User: The target is a bacterial DUF2249 domain-containing protein.

Target sequence: MQLIPENAQKVDVEGATVDFYKFEKDGITYYAFDTSRCGPPEPMVNAMAGLKLITAPNVKLIMINHKMPMGLLNKIEENYDIEKEELPDGRVKLVFSYRPGKSEEANLNDSSCHG

Starting nanobody sequence, numbered sequentially along the chain: QVQLVESGGGLVQAGGSLRLSCAASGSTFGFAYMGWYRQAPGKQRELVAAISTDGSTYYGDFVKGRFTISRGNAKNTVYLQMNSLSVEDTAVYYCAAFQWRGRLDISTYWGQGTQVTVSS

The predicted pose of the binder on its target:
């Protein structure tokens, strides 16, 4: 099944342990990765690397995984909009989108900051 | 700066065993996961084994019970006991460590790699 277009370009993503692919559709830039045949820590590591790419409303991240990644979702749901889809073969597809006002907090460095 | 140093690689006959070690330095905090990846010539790097801070372990399907990952206590050291080696296990083995640097920021660190060569 082709959830990532065949014409998508492989791109290097800092911190990733699996291949990422980039494509554009209807003015939106998509980054996509597939951890559906991977175990920990790869789903979390690659999702965190990919989420850093969502810096504007026209950029989205696609994650394909073997199950709903509840730990990841609980961690990031306040910072991103998340569309979830269960695929016919039992895998899951998630699409992460910029959430105005909330994604900026993640993109401005969510490490400890001091005033 | 975080540094990972592997040791224990070498030449071994098929059916034999090796024990790989990896020591992490340069961090005052532990790692969420440490593990081993391997890469054979012309192939993609693949996860061999990982271990979390709570001791939970994960193995690639090709391991089939032959390898065991373990973690030293607070020393940030991991070991990979490799038994029943076959020619298909020939690869460079890389230590990896994954560290939370913030709530949504996880950093990946790699060692230099250690060669494992299995002769028939």
């Amino acid at each position: 099944m082709q959830l990532i277009p065949e014409n998508a370009q492989k791109v290097d993503v800092e911190g990733a342990t699996v291949d990422f692919y980039k494509f554009e559709k209807d003015g939106i830039t998509y980054y996509a990765f597939d951890t559906s045949r991977c175990g920990p820590p790869e789903p979390m590591v690659n999702a965190m690397a990919g989420l850093k790419l969502i810096t504007a409303p026209n950029v989205k991240l696609i994650m394909i995984n073997h199950k709903m990644p509840m730990g990841l979702l609980n961690k990031i749901e306040e910072n991103y909009d998340i569309e979830k889809e269960e695929l016919p073969d039992g895998r899951v597809k998630l699409v992460f989108s910029y959430r105005p006002g909330k994604s900026e907090e993640a993109n401005l460095n969510d490490s400890s900051c001091h005033g | 700066q975080v540094q990972l140093v592997e040791s224990g690689g070498g030449l071994v006959q098929a059916g034999g065993s090796l024990r790989l070690s990896c020591a992490a330095s340069g961090s005052t905090f532990g790692f969420a996961y440490m593990g081993w990846y391997r890469q054979a010539p012309g192939k993609q790097r693949e996860l061999v084994a990982a271990i979390s801070t709570d001791g939970s372990t994960y193995y690639g399907d090709f391991v089939k019970g032959r390898f065991t990952i373990s973690r030293g206590n607070a020393k940030n050291t991991v070991y990979l006991q490799m038994n029943s080696l076959s020619v298909e296990d020939t690869a460079v083995y890389y230590c990896a460590a994954f560290q939370w640097r913030g709530r949504l920021d996880i950093s990946t660190y790699w060692g230099q790699g250690t060669q494992v060569t299995v002769s028939s």

Reply: All structures and binding effects discussed here are model predictions, not experimental findings.

User: Does the binder mutation W100D reduce its hold on the target?

Reply: Yes, the predicted hold is greatly reduced. In CDR3, W100 lies against the target's M44, M48 and K75, whereas the aspartate variant has no reliable bound position. A small, charged side chain probably cannot replace a broad ring over two methionines. The starting design remains the template.

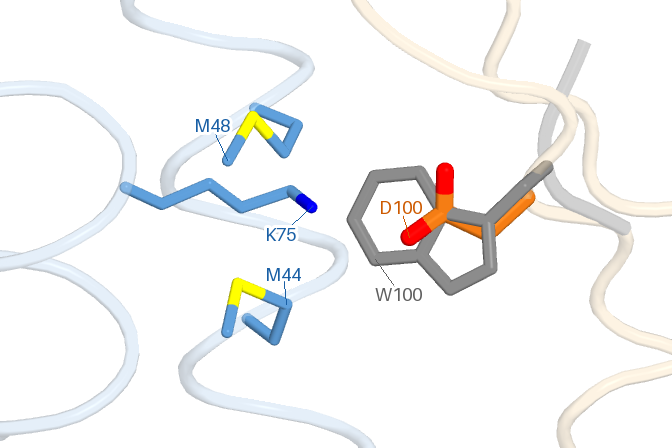
W100D laid onto the template's pose, with the old side chain gray, the new one orange and target M44, M48 and K75 blue. Throughout, dashed lines are the polar contacts of just the one model drawn; the text counts only contacts that most of the models share.

User: Is binding impaired by R103N?

Reply: Yes, predicted binding is severely impaired. R103 in CDR3 makes backbone-mediated hydrogen bonds with target K75 and another hydrogen bond to N79. With asparagine, the binder cannot be placed with confidence, perhaps because this residue lacks arginine's reach and charge. The template keeps R103.

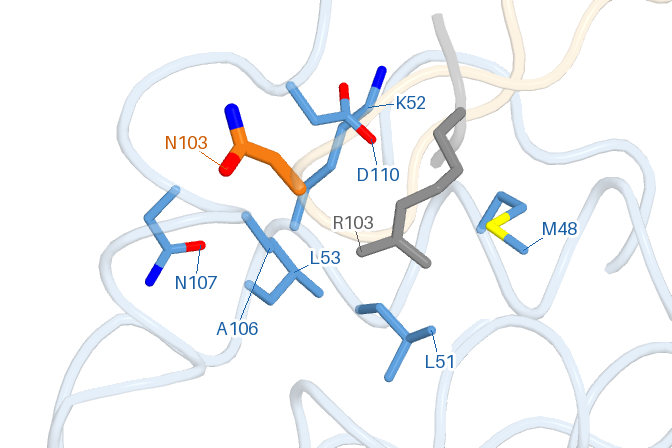
R103N laid onto the template's pose, with target residues including M48, K52, A106 and D110.

User: Say whether A50M raises binding.

Reply: It doesn't; it sharply lowers predicted binding. A50 in CDR2 only grazes target P40 and P41, and the variant has no dependable binding mode. The space beside these prolines may be too tight for methionine. Alanine stays.

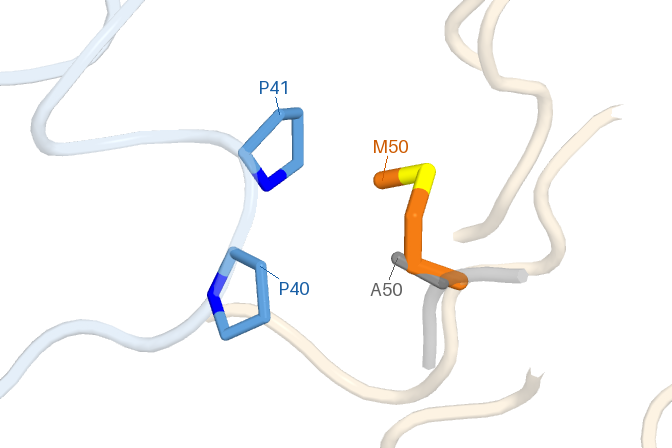
A50M beside target P40 and P41.

User: Does F98L loosen the binder's hold?

Reply: Yes, the modelled hold is far weaker. F98 in CDR3 rests against target T17, P41 and V45, and with leucine no convincing complex emerges. Leucine is hydrophobic too, but probably lacks the reach and flat face to span this patch. It is not kept.

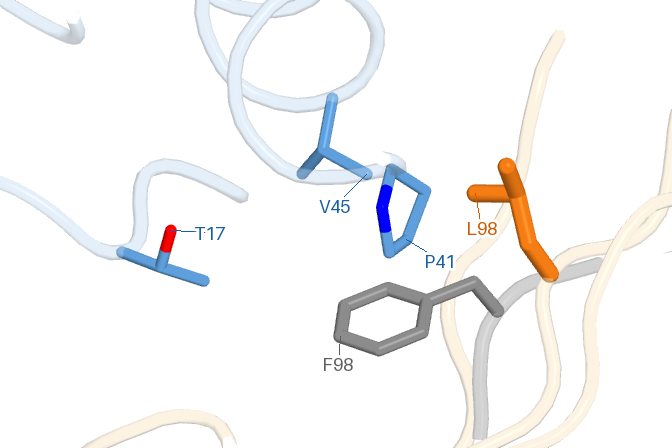
F98L with target T17, P41 and V45.

User: Is binding impaired by L104R?

Reply: Yes, heavily, according to the prediction. L104 in CDR3 nestles among target M48, K75, I76 and A106, while the arginine variant's placement is uncertain. A positive charge is likely unwelcome in a mostly nonpolar site next to a lysine. L104 stays.

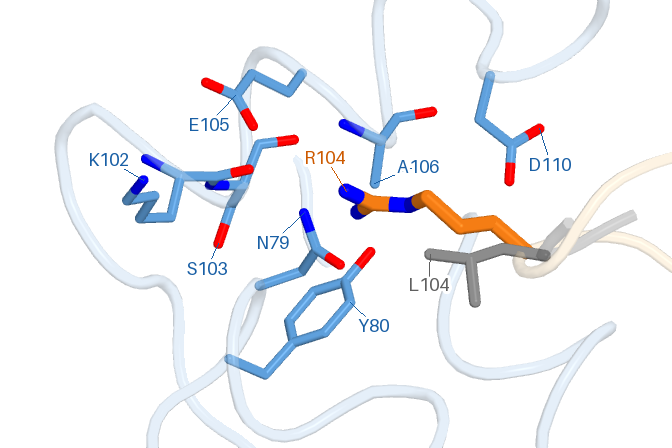
L104R laid onto the template's pose, with target residues including N79, Y80, E105 and A106.

User: Say whether Y58I raises binding.

Reply: It doesn't; computed binding falls steeply. Y58 in CDR2 lies against target P40, and the isoleucine variant finds no trustworthy pose. Aromatic rings pair well with proline, an arrangement that a branched aliphatic side chain may not reproduce. The template is unchanged.

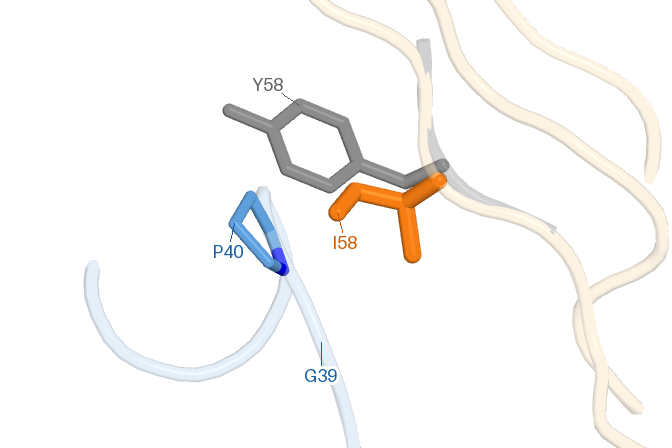
Y58I laid onto the template's pose, near target G39 and P40.

User: Does W100Q reduce the hold on the target?

Reply: Yes, the expected hold is much reduced. Without the ring that covers target M44, M48 and K75, the bound position is again unresolved. Glutamine is neutral, which suggests that losing tryptophan's large nonpolar surface is costly even without adding a charge. W100 stays.

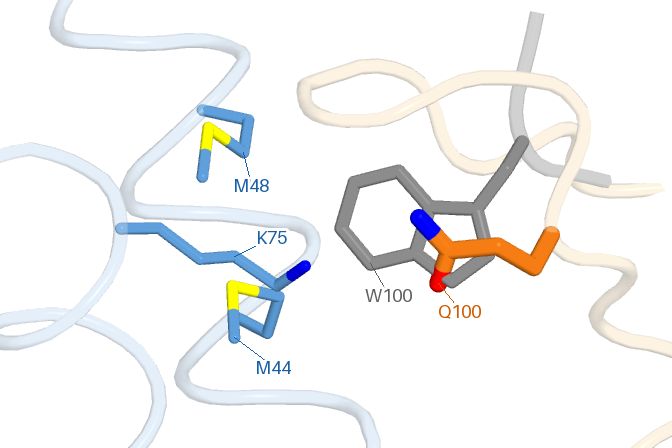
W100Q with target M44, M48 and K75.

User: Is binding impaired by I106L?

Reply: Not at all; predicted binding is enhanced. I106 in CDR3 contacts target V45 and M48, and leucine keeps both while also reaching M44. The two side chains are the same size, so moving the branch one carbon outward probably gives a better fit against this hydrophobic helix face. This variant becomes the template.

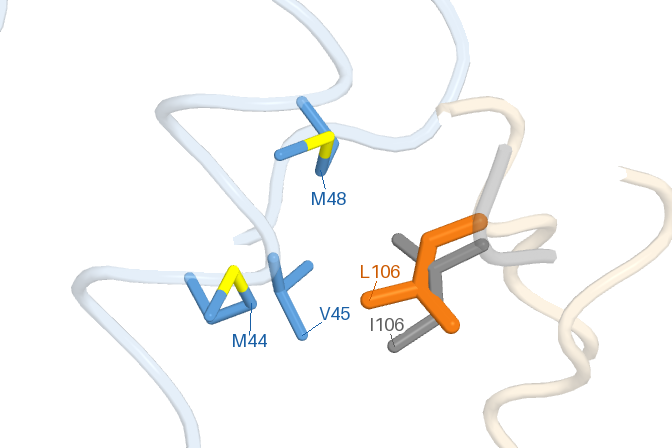
I106L with target M44, V45 and M48.

User: Say whether G102S raises binding.

Reply: It doesn't; modelled binding is essentially flat. G102 in CDR3 just brushes target D110. Serine makes fuller contact there, but the binder's L104 loses its contact with target M48, and the two changes may cancel. The template keeps glycine.

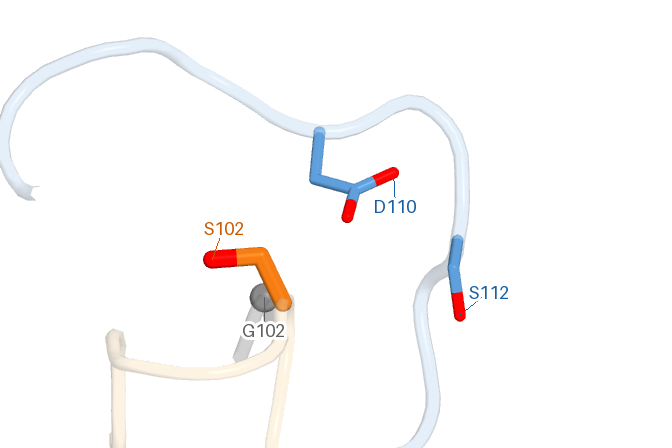
G102S near target D110 and S112.

User: Does F98M weaken the hold?

Reply: Yes, the predicted hold is reduced. Methionine still meets target P41 and V45 but gives up T17, and the binder's T108 loses its packing and its hydrogen bond with the backbone of target G15. A flexible chain seems to replace only part of the ring's surface. F98 stays.

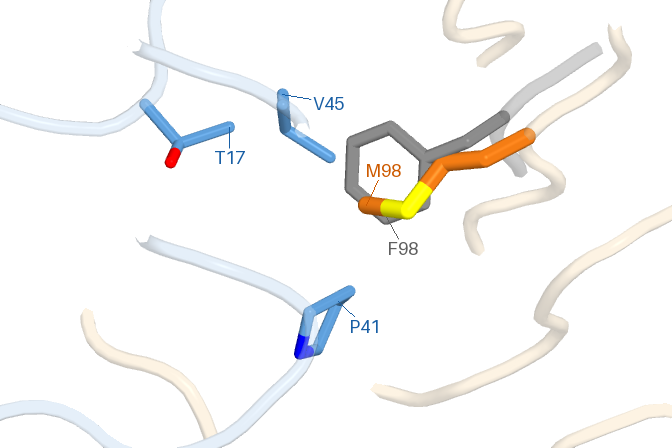
F98M with target T17, P41 and V45.

User: Is binding impaired by R103L?

Reply: Yes, computed binding is badly impaired. In the current template, R103 forms a salt bridge with target E78 besides its hydrogen bonds with K75 and N79. Leucine's side chain can make neither kind of interaction, and the variant has no well-defined pose. Together with R103N, this points to a need for length and positive charge. Arginine is retained.

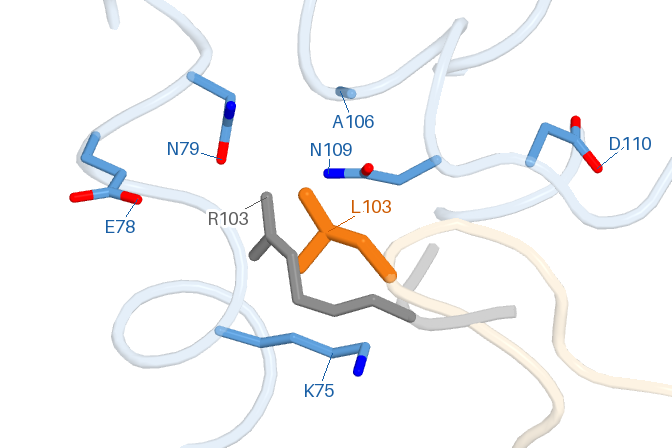
R103L with target residues including K75, E78 and N79.

User: Say whether Y58D raises binding.

Reply: It doesn't; it is predicted to lower binding greatly. The ring that rests on target P40 is gone, and the binder cannot be reliably positioned. Since both isoleucine and aspartate fare poorly, tyrosine's ring is probably what matters. Y58 stays.

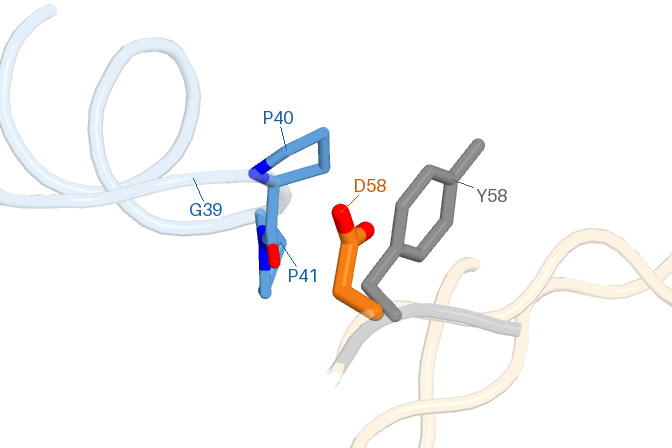
Y58D laid onto the template's pose, near target G39, P40 and P41.

User: Does L106F reduce the binder's grip?

Reply: Yes, the modelled grip is far weaker. Phenylalanine touches target M44, V45 and M48 just as leucine does, but the backbone of the binder's R103 loses its hydrogen bond to target K75. The bulkier ring may displace the loop, although the contacts alone hardly explain so large a drop. Leucine stays.

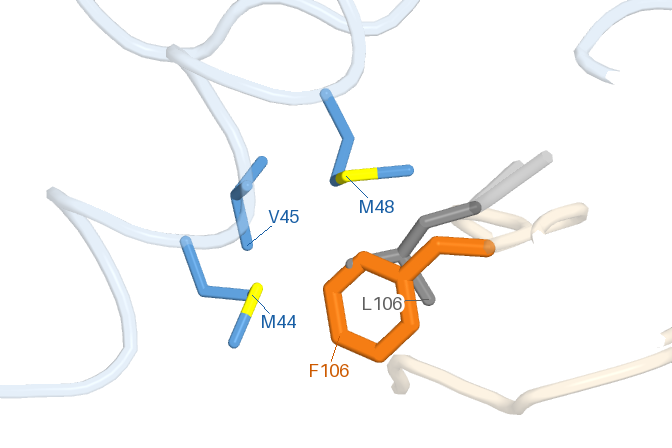
L106F with target M44, V45 and M48.

User: Is binding impaired by L106G?

Reply: Yes, it is expected to be severely impaired. Glycine has no side chain to set against target M44, V45 and M48, and no credible bound arrangement appears. Lost hydrophobic contact and a floppier CDR3 could both contribute. The template is unchanged.

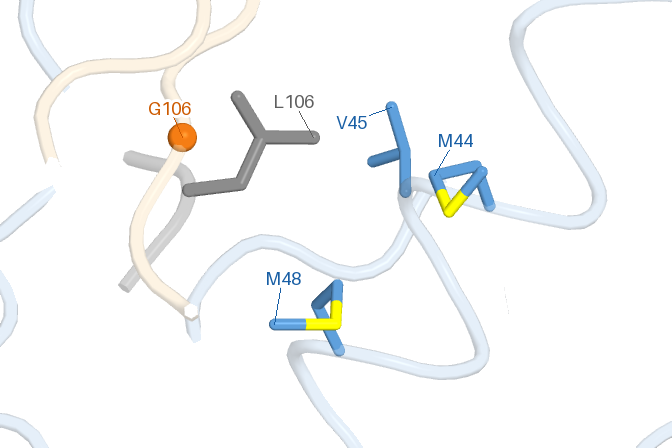
L106G with target M44, V45 and M48.

User: Say whether A32F raises binding.

Reply: It does, in the prediction. A32 in CDR1 has no consistent contact with the target, whereas phenylalanine reaches the target's P41 and M44. The binder's Y58 also gains packing against target G39 and a hydrogen bond to its backbone. The new ring probably covers unused nonpolar surface and may help seat CDR2. This variant, carrying A32F and I106L, becomes the template.

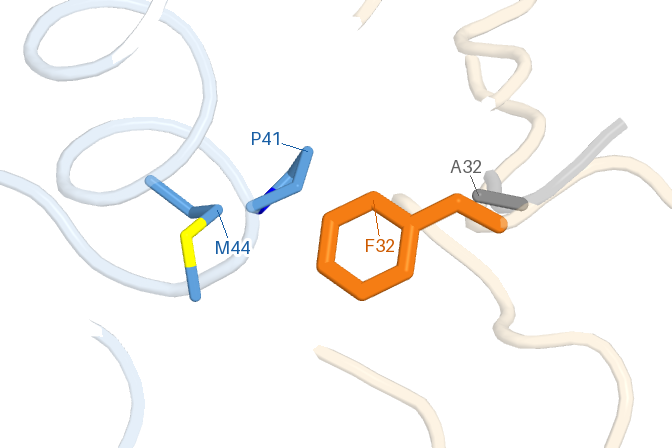
A32F with target P41 and M44.

User: Does T53S reduce the hold?

Reply: No, the predicted hold is about the same. Neither threonine nor serine at this CDR2 position makes lasting contact with the target, so removing a methyl group probably matters little. The template keeps T53.

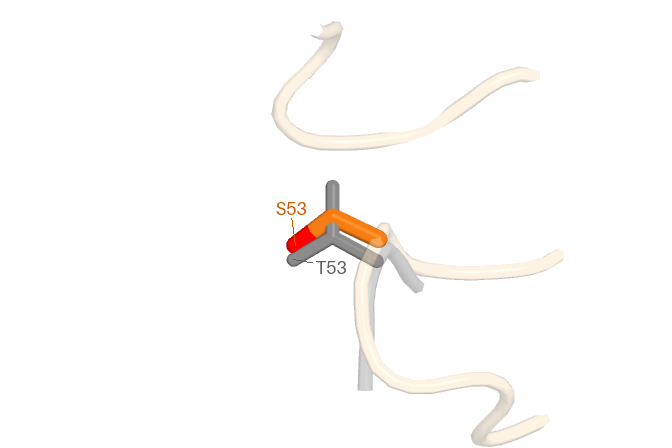
T53S, with no target residue close enough to be drawn.

User: Is binding impaired by L106Q?

Reply: Yes, modelled binding is greatly impaired. Leucine sits against target M44, V45 and M48, while the glutamine variant cannot be placed with any certainty. Glutamine is close to leucine in size, so its polar amide is the likely mismatch with this hydrophobic patch. L106 stays.

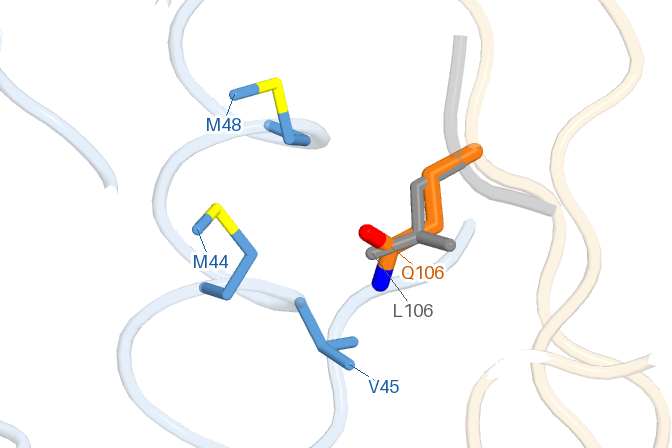
L106Q laid onto the template's pose, with target M44, V45 and M48.

User: Say whether G102S raises binding on the current template.

Reply: It doesn't; computed binding is roughly flat. Glycine lightly touches target N109, and serine makes similarly faint contact with target D110. The position appears peripheral on both templates, and the mutation is not carried forward.

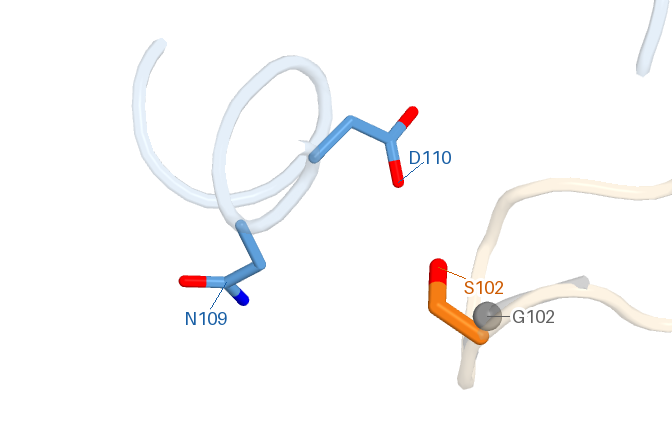
G102S near target N109 and D110.

User: Which design is best overall?

Reply: The template carrying A32F and I106L. It is predicted to bind far better than the starting nanobody, and its interface is modelled with confidence.

Final sequence: QVQLVESGGGLVQAGGSLRLSCAASGSTFGFFYMGWYRQAPGKQRELVAAISTDGSTYYGDFVKGRFTISRGNAKNTVYLQMNSLSVEDTAVYYCAAFQWRGRLDLSTYWGQGTQVTVSS

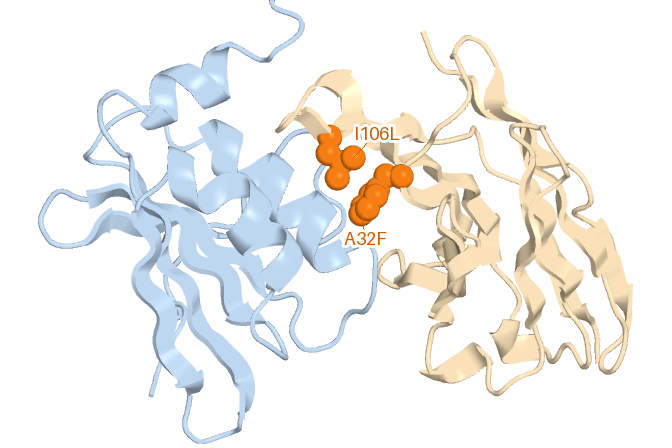
The whole final complex, with the target pale blue, the binder pale orange and the side chains from A32F and I106L as orange spheres.

User: What does this target want from a binder?

Reply: The predictions favor close-fitting nonpolar cover over the target's P40, P41, M44, V45 and M48. Aromatic rings on the binder supply much of it: Y33 and Y58 at the prolines, F32 on target P41 and M44, F98 across target T17, P41 and V45, and W100 over the two methionines. Binder position 106 does best with leucine, apparently for its shape as well as its hydrophobicity. The binder's L104 suits the nonpolar site near target I76, and position 50 seems to need a small side chain such as alanine.

Beside this patch, the predictions favor a long, positive side chain at binder position 103, where arginine engages target K75, E78 and N79. The binder's D105 also forms a salt bridge with target K52, its T108 hydrogen-bonds to the backbone of target G15, and its framework residues Y37, L47 and W110 together cover target T17 and E42, though no variant tests those positions.

The changes to avoid, by these predictions, are removing the rings at binder positions 58, 98 or 100, putting polar or charged side chains at 100, 104 or 106, trading R103 for a shorter neutral residue, adding bulk at 50 or 106, and stripping the side chain from 106. Serine at 53 or 102 is tolerated but brings no predicted gain.